# Editing a nanobody against S-ribosylhomocysteine lyase

The target, S-ribosylhomocysteine lyase from Borreliella afzelii: MKKITSFTIDHTKLNPGIYVSRKDTFENVIFTTIDIRIKAPNIEPIIENAAIHTIEHIGATLLRNNEVWAEKIVYFGPMGCRTGFYLIIFGNYESKDLIDLISWLFSEIVNFSEPIPGASHKECGNYKEHNLDMAKYESSKYLQILNNIKEENLKYP

The starting nanobody: QLQLVESGGGLVQAGGSMRLSCAASRNVEFYVVGWHRQAPGKQRELVAKIIIGLTLYADSVKGRFTISRDNTKNTVYLQMNSLKVEDTAVYYCAAEDLEGEMEYWGQGTQVTVSS

This is the structural model for those sequences.
């Protein structure tokens, strides 16, 4: 069995950015797992749950409807640590190949003005709420990193 | 200390079906979980893998085997249909976390397909 990547991520030095977490090759088919790191895990507070939930719902909808990428998107969802999202893409990509897609995604979230897709009446009023204002805030902070992206934002330390 | 325990193996007639279970000692939603098999005298091979929402299969089992996960039970399943004699092997459950190099293996469960 092939092992995943050989280096261990030092989360105390991890910047916001776009990283290749792993590639999985099986019988000549490659899938790339992308770490969309919105918050520095060692410095910044985590993204609140309502904002995470809002980014997830808007983001999944946007990705499903992206004319270029929709058929390649396998998965988009939050990390357990709430500092970012995982994106799984069919194909062999590097972090720099995803800058335009991820920048587009968060720009669309920042400018989002429609009802939040898939908001549940079950969650009305108390738990697993959405927070579009905080989703936009977190997205706009991340987008500024993406607009000035450097190698330290694209390769694990 | 993730522990994996396979169950559900045994003897089955060719053309039959069987479901293997891999019970994990904790939630494995953010783990890569795979089923591997080793036939006598052969190298261990990956059969099926689940990565969050992505499922991958060896060509030899596509259309016949299905991997699935029940996070409420911390269990990963391998549904095996249309079994063939060449599917006879010890089947192992294995897990890796998404960002680490740690691998965890179960003890294995024997599947024997009779003609």
């Amino acid at each position: 069995m092939k092992k995943i990547t050989s280096f261990t991520i030092d989360h105390t030095k991890l910047n916001p950015g776009i990283y290749v977490s792993r590639k999985d090759t099986f019988e000549n088919v490659i899938f790339t797992t992308i770490d969309i790191r919105i918050k520095a895990p060692n410095i910044e507070p985590i993204i609140e749950n309502a904002a995470i939930h809002t980014i997830e719902h808007i983001g999944a909808t946007l990705l499903r409807n992206n004319e270029v990428w929709a058929e390649k998107i396998v998965y988009f969802g939050p990390m357990g640590c709430r500092t970012g999202f995982y994106l799984i893409i069919f194909g062999n990509y590097e972090s720099k190949d995803l800058i335009d897609l991820i920048s587009w995604l968060f720009s669309e979230i920042v400018n989002f003005s429609e009802p939040i897709p898939g908001a549940s009446h079950k969650e009305c009023g108390n738990y697993k709420e959405h927070n579009l204002d905080m989703a936009k805030y977190e997205s706009s902070k991340y987008l500024q990193i993406l607009n000035n992206i450097k190698e330290e934002n694209l390769k694990y330390p | 200390q993730l522990q994996l325990v396979e169950s559900g193996g045994g003897l089955v007639q060719a053309g039959g079906s069987m479901r293997l279970s891999c019970a994990a000692s904790r939630n494995v939603e953010f783990y890569v979980v795979g089923w591997h098999r080793q036939a006598p005298g052969k190298q261990r091979e990956l059969v099926a893998k689940i990565i969050i929402g992505l499922t991958l299969y060896a060509d030899s089992v596509k259309g016949r085997f299905t991997i699935s996960r029940d996070n409420t039970k911390n269990t990963v399943y391998l549904q095996m249909n249309s079994l063939k004699v060449e599917d006879t092997a010890v089947y192992y459950c294995a897990a890796e976390d998404l960002e680490g190099e740690m691998e965890y293996w179960g003890q294995g469960t024997q599947v024997t397909v009779s003609s």

The target site spans strands bearing nonpolar and aromatic residues (F26, F31, V74, Y75, Y86, I88) and charged ones (R22, D24, D35, R37), along with loops at the N-terminus and around M79. Numbering is sequential along each chain and follows no antibody scheme.

All structures and binding outcomes here are computer predictions, not measurements. Each round edits the incumbent, the best design so far. The first incumbent is the starting nanobody, which cannot be placed reliably on the target.

## Round 1: L54M/L56W

Binder L54 and L56, in CDR2, have no assignable contacts yet. What do a flexible methionine and a bulky tryptophan do here?

Predicted binding stays equally poor, and the edits are dropped. The placement is still too uncertain to interpret.

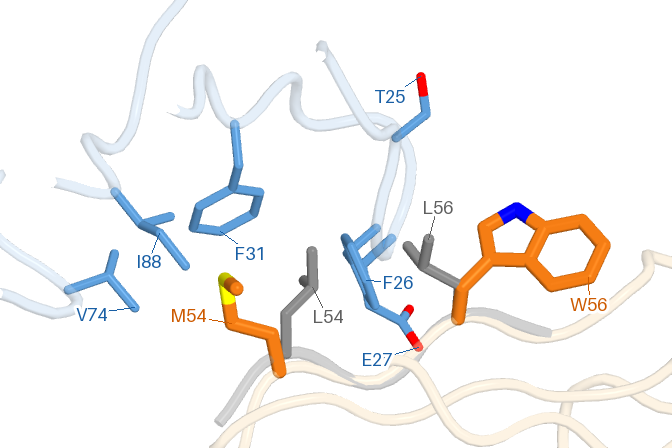
L54M/L56W near target F26, F31, V74 and I88, with old side chains gray, new ones orange and target residues blue. The close-ups each come from a single predicted structure, whose polar contacts are dashed; a bond that most other predictions lack is treated as absent in the text.

## Round 2: V32A/E101D

Binder V32 in CDR1 and E101 in CDR3 also lack known partners. Does shortening both matter?

The complex is predicted to be just as weak. No dependable pose emerges, and the start remains the incumbent.

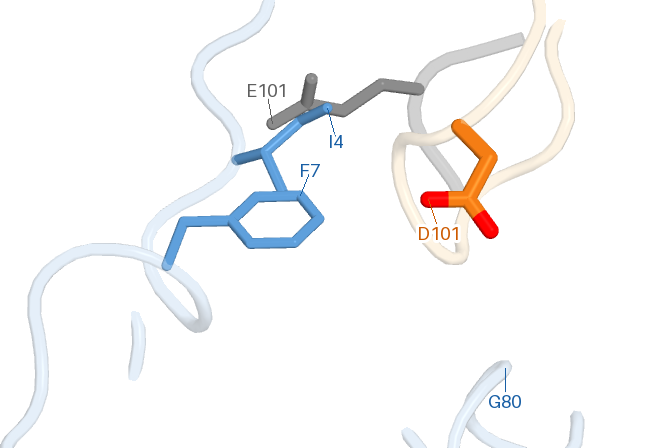
E101D near target I4, F7 and G80.

## Round 3: L54V

What if binder L54, its contacts still undefined, shrinks to valine?

Predicted binding hardly moves. The nanobody remains unplaced, and L54 stays.

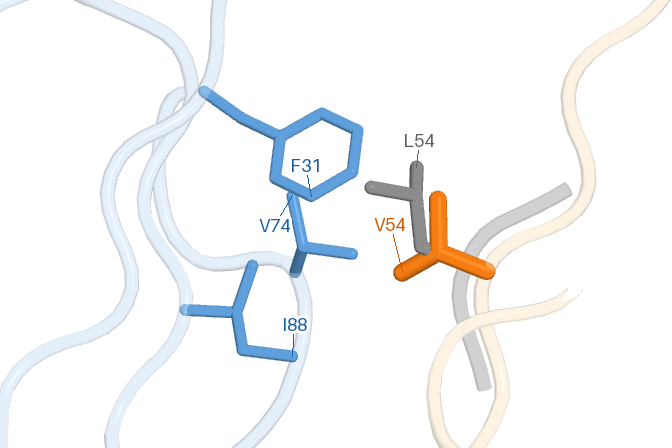
L54V near target F31, V74 and I88.

## Round 4: I52F

Binder I52 in CDR2 has no established contacts either. What follows when an aromatic ring replaces its branched chain?

The edit is predicted to improve binding, and I52F is carried forward. The nanobody now takes a credible pose, with F52 against target Y75 and Y86. A broad, flat ring probably fits these tyrosines better than isoleucine does.

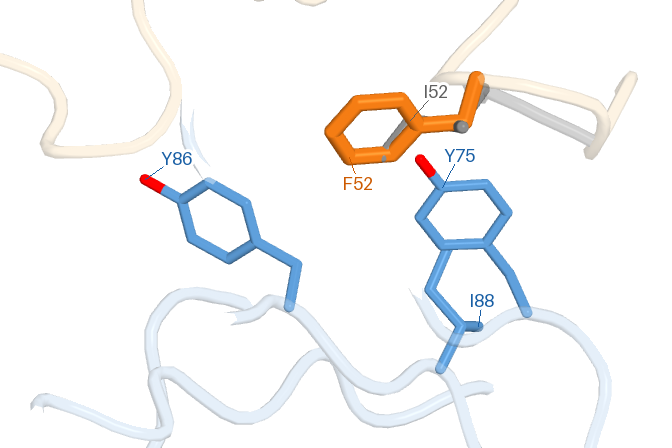
I52F near target Y75, Y86 and I88.

## Round 5: E103D

Binder E103 in CDR3 only grazes target K2 and I4. How does a shorter acid fare?

Predicted stability is about the same, so E103 stays. D103 brushes target K2 and K3. Binder E101 gains a salt bridge to target K3 and binder E99 a backbone hydrogen bond to target I9, but binder R44 nears the like-charged target K2 and binder D59 leaves target E27. These changes may cancel out.

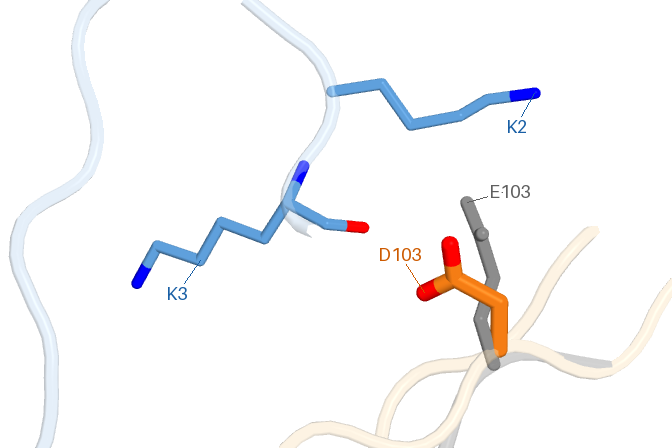
E103D near target K2 and K3.

## Round 6: V32D

Binder V32 rests against target R22. What does an acid do beside that arginine?

V32D is predicted to impair binding and is dropped. The pose becomes unreliable, so no salt bridge can be claimed. Perhaps aspartate pays for shedding water without reaching the geometry needed to pair with R22.

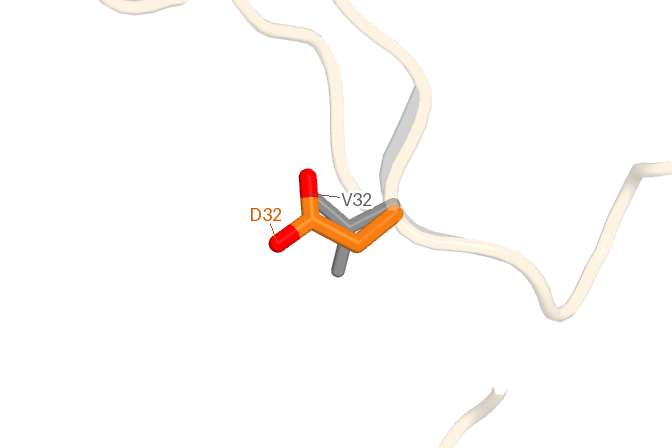
V32D, with the old binder overlaid on the new pose.

## Round 7: L56K

Binder L56 lies against target F26 and F31. How does lysine compare?

It is predicted to destabilize the complex, and L56 stays. No trustworthy pose remains. The two rings likely prefer a nonpolar neighbor to a charge that is costly to bury.

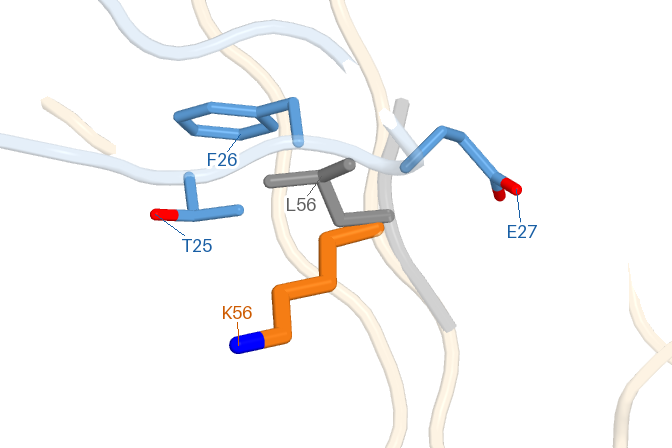
L56K near target T25, F26 and E27.

## Round 8: I51D/E103W

Binder I51 in CDR2 contacts target I88, while binder E103 skims target K2 and I4. What comes of making the first acidic and the second aromatic?

Together the edits are predicted to impair binding, and neither is kept. The placement turns uncertain. A charge beside nonpolar I88 is a plausible cause, but its effect cannot be separated from the tryptophan's.

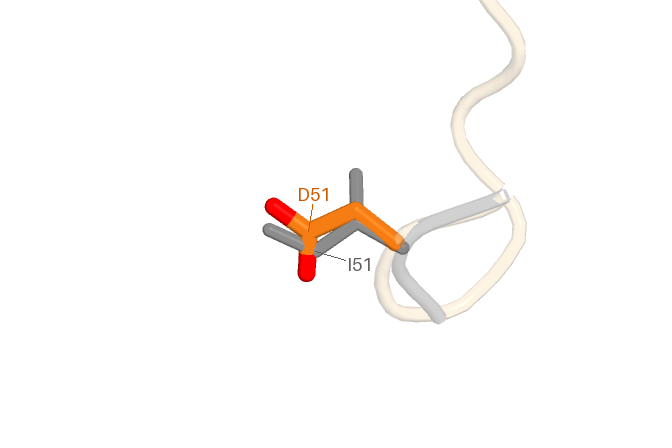
I51D, with the old binder overlaid on the new pose.

## Round 9: I51D/L56T

Binder I51 meets target I88, and binder L56 meets target F26 and F31. What happens when both become polar?

The incumbent stands, as this pair is predicted to destabilize the complex. The new pose is too doubtful to read. Both variants containing I51D fare worse, which casts suspicion on it, though threonine could also weaken the contact with the rings.

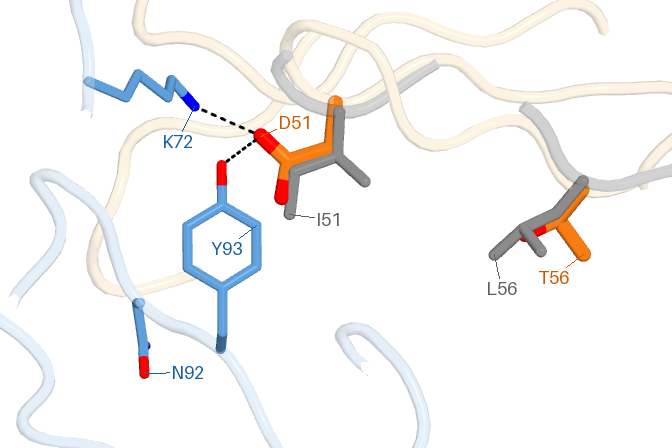
I51D/L56T with target K72, N92 and Y93.

## Round 10: L98Y

Binder L98 in CDR3 makes a backbone hydrogen bond to target S21 and leans on target R22 and Y86. How does tyrosine do among these neighbors?

L98Y is predicted to impair binding and is set aside. The nanobody loses its defined pose, possibly because the rigid ring is too bulky for this spot.

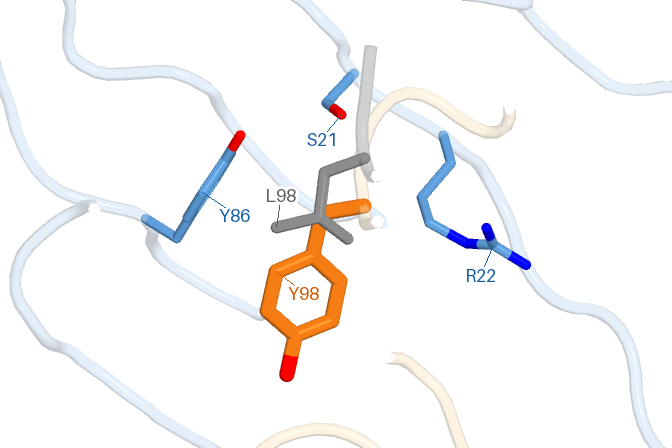
L98Y near target S21, R22 and Y86.

## Round 11: A58W

Binder A58 in CDR2 just reaches target F26. What does a much larger side chain bring?

Tryptophan is predicted to destabilize the complex, so A58 stays. With no reliable pose, crowding is only a guess, but a light contact need not mean there is room to fill.

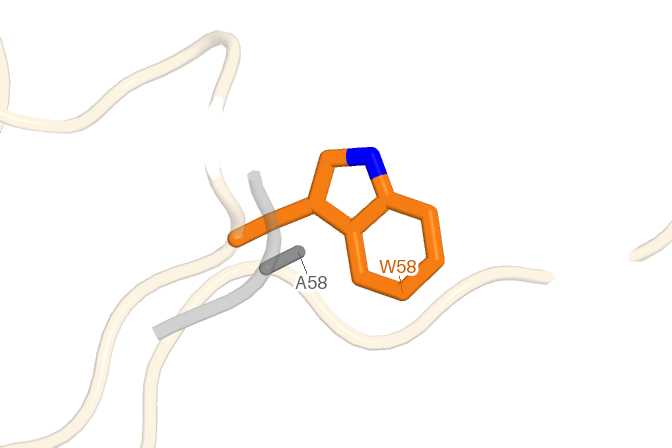
A close-up of the binder edit A58W.

## Round 12: F30T/L54V

Binder F30 in CDR1 covers target M79 and G80, and binder L54 sits against target F31 and V74. What is the effect of trimming both?

Predicted binding is essentially unchanged, and the incumbent stays. T30 has no lasting contact, while V54 keeps both partners. Binder A58 and E96 settle against target F26 and R22, though E96 also nears the acidic target D24, and binder F52 loses target Y86. Either the F30 contact matters little or the other changes offset its loss.

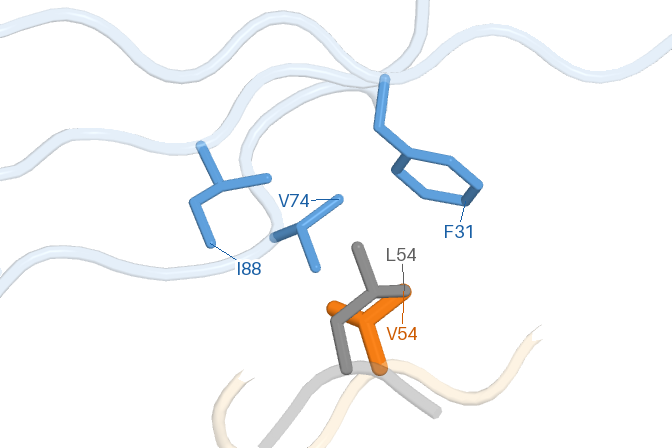
L54V near target F31, V74 and I88.

## Round 13: G53V/E101D

Neither binder G53 in CDR2 nor E101 in CDR3 touches the target consistently. What results from adding a side chain to one and shortening the other?

The pair is predicted to improve binding greatly, and both edits join I52F in the incumbent. V53 presses against target Y75, and D101 forms a backbone-to-backbone hydrogen bond with target I4. Binder E99 trades its salt bridge to target R37 for hydrogen bonds to the backbone of target G80 and C81, while binder L98 loosens its hold on target S21 and Y86.

Valine may add nonpolar contact and stiffen CDR2, and aspartate may help CDR3 lie along the target's N-terminal segment. Neither earns sole credit: G53V is not tried alone, and round 2 tests E101D with a different partner and background.

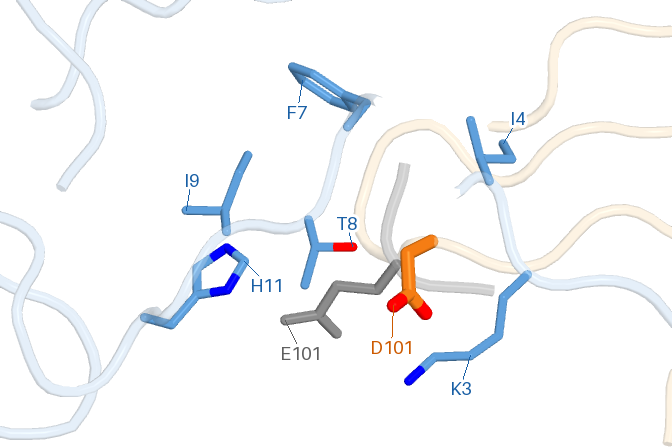
E101D near target K3, I4, F7, T8, I9 and H11.

## Round 14: L98M

Binder L98 now only brushes target R22 and Y86. Does an unbranched methionine make a difference?

L98M is predicted to stabilize the complex and is carried forward. M98 nestles against target Y86 and makes backbone hydrogen bonds to target S21 and R22. Binder E99 leaves target G80 and C81 to contact I9 and hydrogen-bond to Y86, although it approaches the like-charged D35. Methionine's flexibility probably allows a fit that branched leucine holds less well and rigid tyrosine misses.

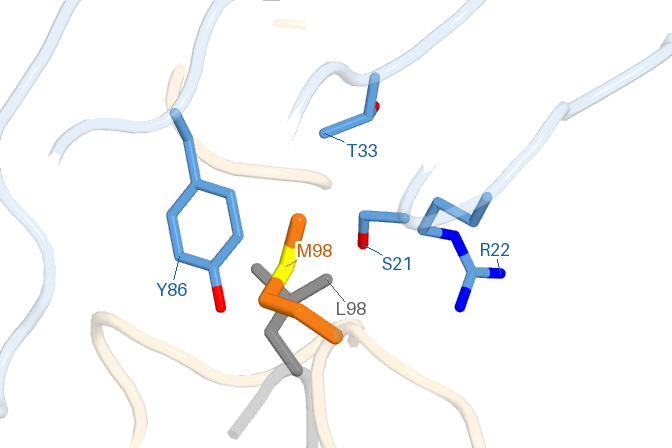
L98M near target S21, R22, T33 and Y86.

## Round 15: F52L

Binder F52 contacts target Y75 and Y86. How does leucine compare with the ring?

It is predicted to impair binding slightly, so F52 stays. L52 keeps both tyrosines and adds target I88. Binder F30 and V32 gain contacts too, but binder E99 loses its hydrogen bond to target Y86 and binder W105 leaves target M1. Leucine seems a near substitute, and the poorer showing of isoleucine in the starting background suggests that shape matters alongside nonpolar character.

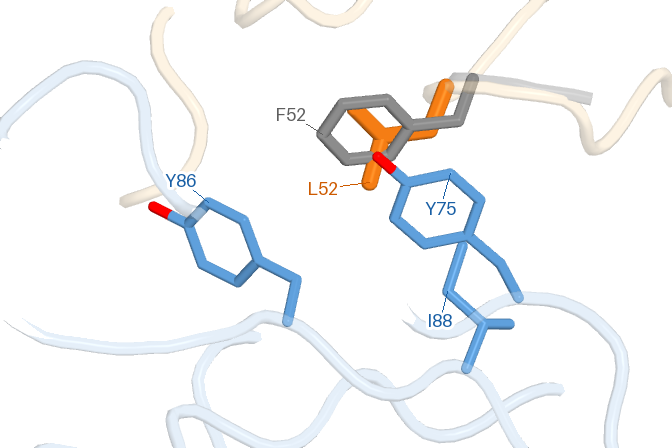
F52L near target Y75, Y86 and I88.

## Round 16: F52L/M98L

Binder F52 lies on target Y75 and Y86, while binder M98 engages target S21, R22 and Y86. What if both become leucine?

The double edit is predicted to destabilize the complex and is dropped. The pose shifts: L52 again reaches target Y75, Y86 and I88, but L98 keeps only Y86, without the backbone hydrogen bonds. Binder L46 and A58 also leave target F26. Since F52L alone costs little, the further loss points to M98L, in agreement with round 14.

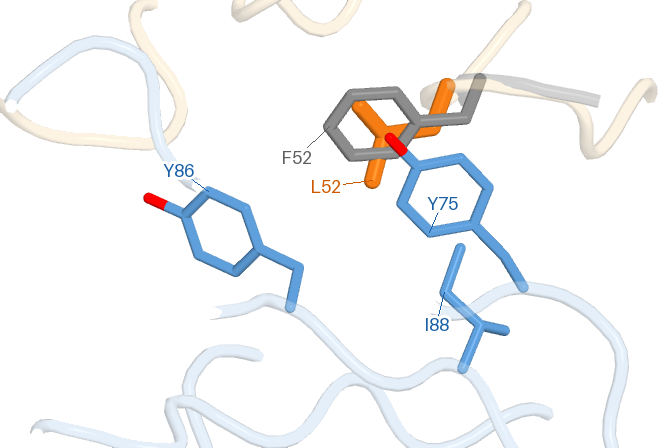
The F52L edit of this pair, near target Y75, Y86 and I88.

## The design carrying I52F/G53V/L98M/E101D

The best design overall is the incumbent from round 14: QLQLVESGGGLVQAGGSMRLSCAASRNVEFYVVGWHRQAPGKQRELVAKIIFVLTLYADSVKGRFTISRDNTKNTVYLQMNSLKVEDTAVYYCAAEDMEGDMEYWGQGTQVTVSS

It is predicted to bind far better than the start, with moderate confidence in the modelled interface.

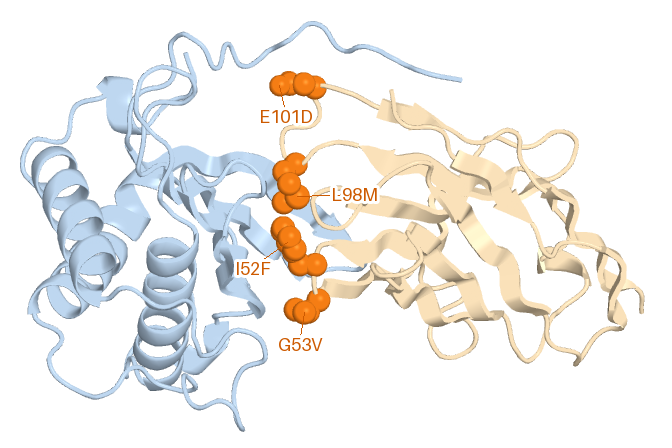
The whole complex, with the target pale blue, the binder pale orange and side chains that differ from the start as orange spheres.

## What this target wants from a binder

The predictions favor a nonpolar CDR2 face over the target's strands. Binder F52 meets target Y75 and Y86, with leucine a close second, and binder V53 adds to the Y75 contact. Binder L54 and L56 cover target F26, F31 and V74, and valine appears tolerated at 54.

In CDR3, they favor flexible M98, lying against target Y86 with backbone bonds to S21 and R22. The short acid D101 is favored together with V53, though its own share is unknown. Salt bridges from binder K49 to target D24 and from binder E96 to target R22 also appear in the model, but no edit tests them.

The predictions disfavor an acid at binder position 32, lysine at 56 and large rings at 58 and 98. An acid at 51 is suspect too, although it appears only in paired edits. On this surface they favor nonpolar side chains of fitting shape over added charge or sheer bulk.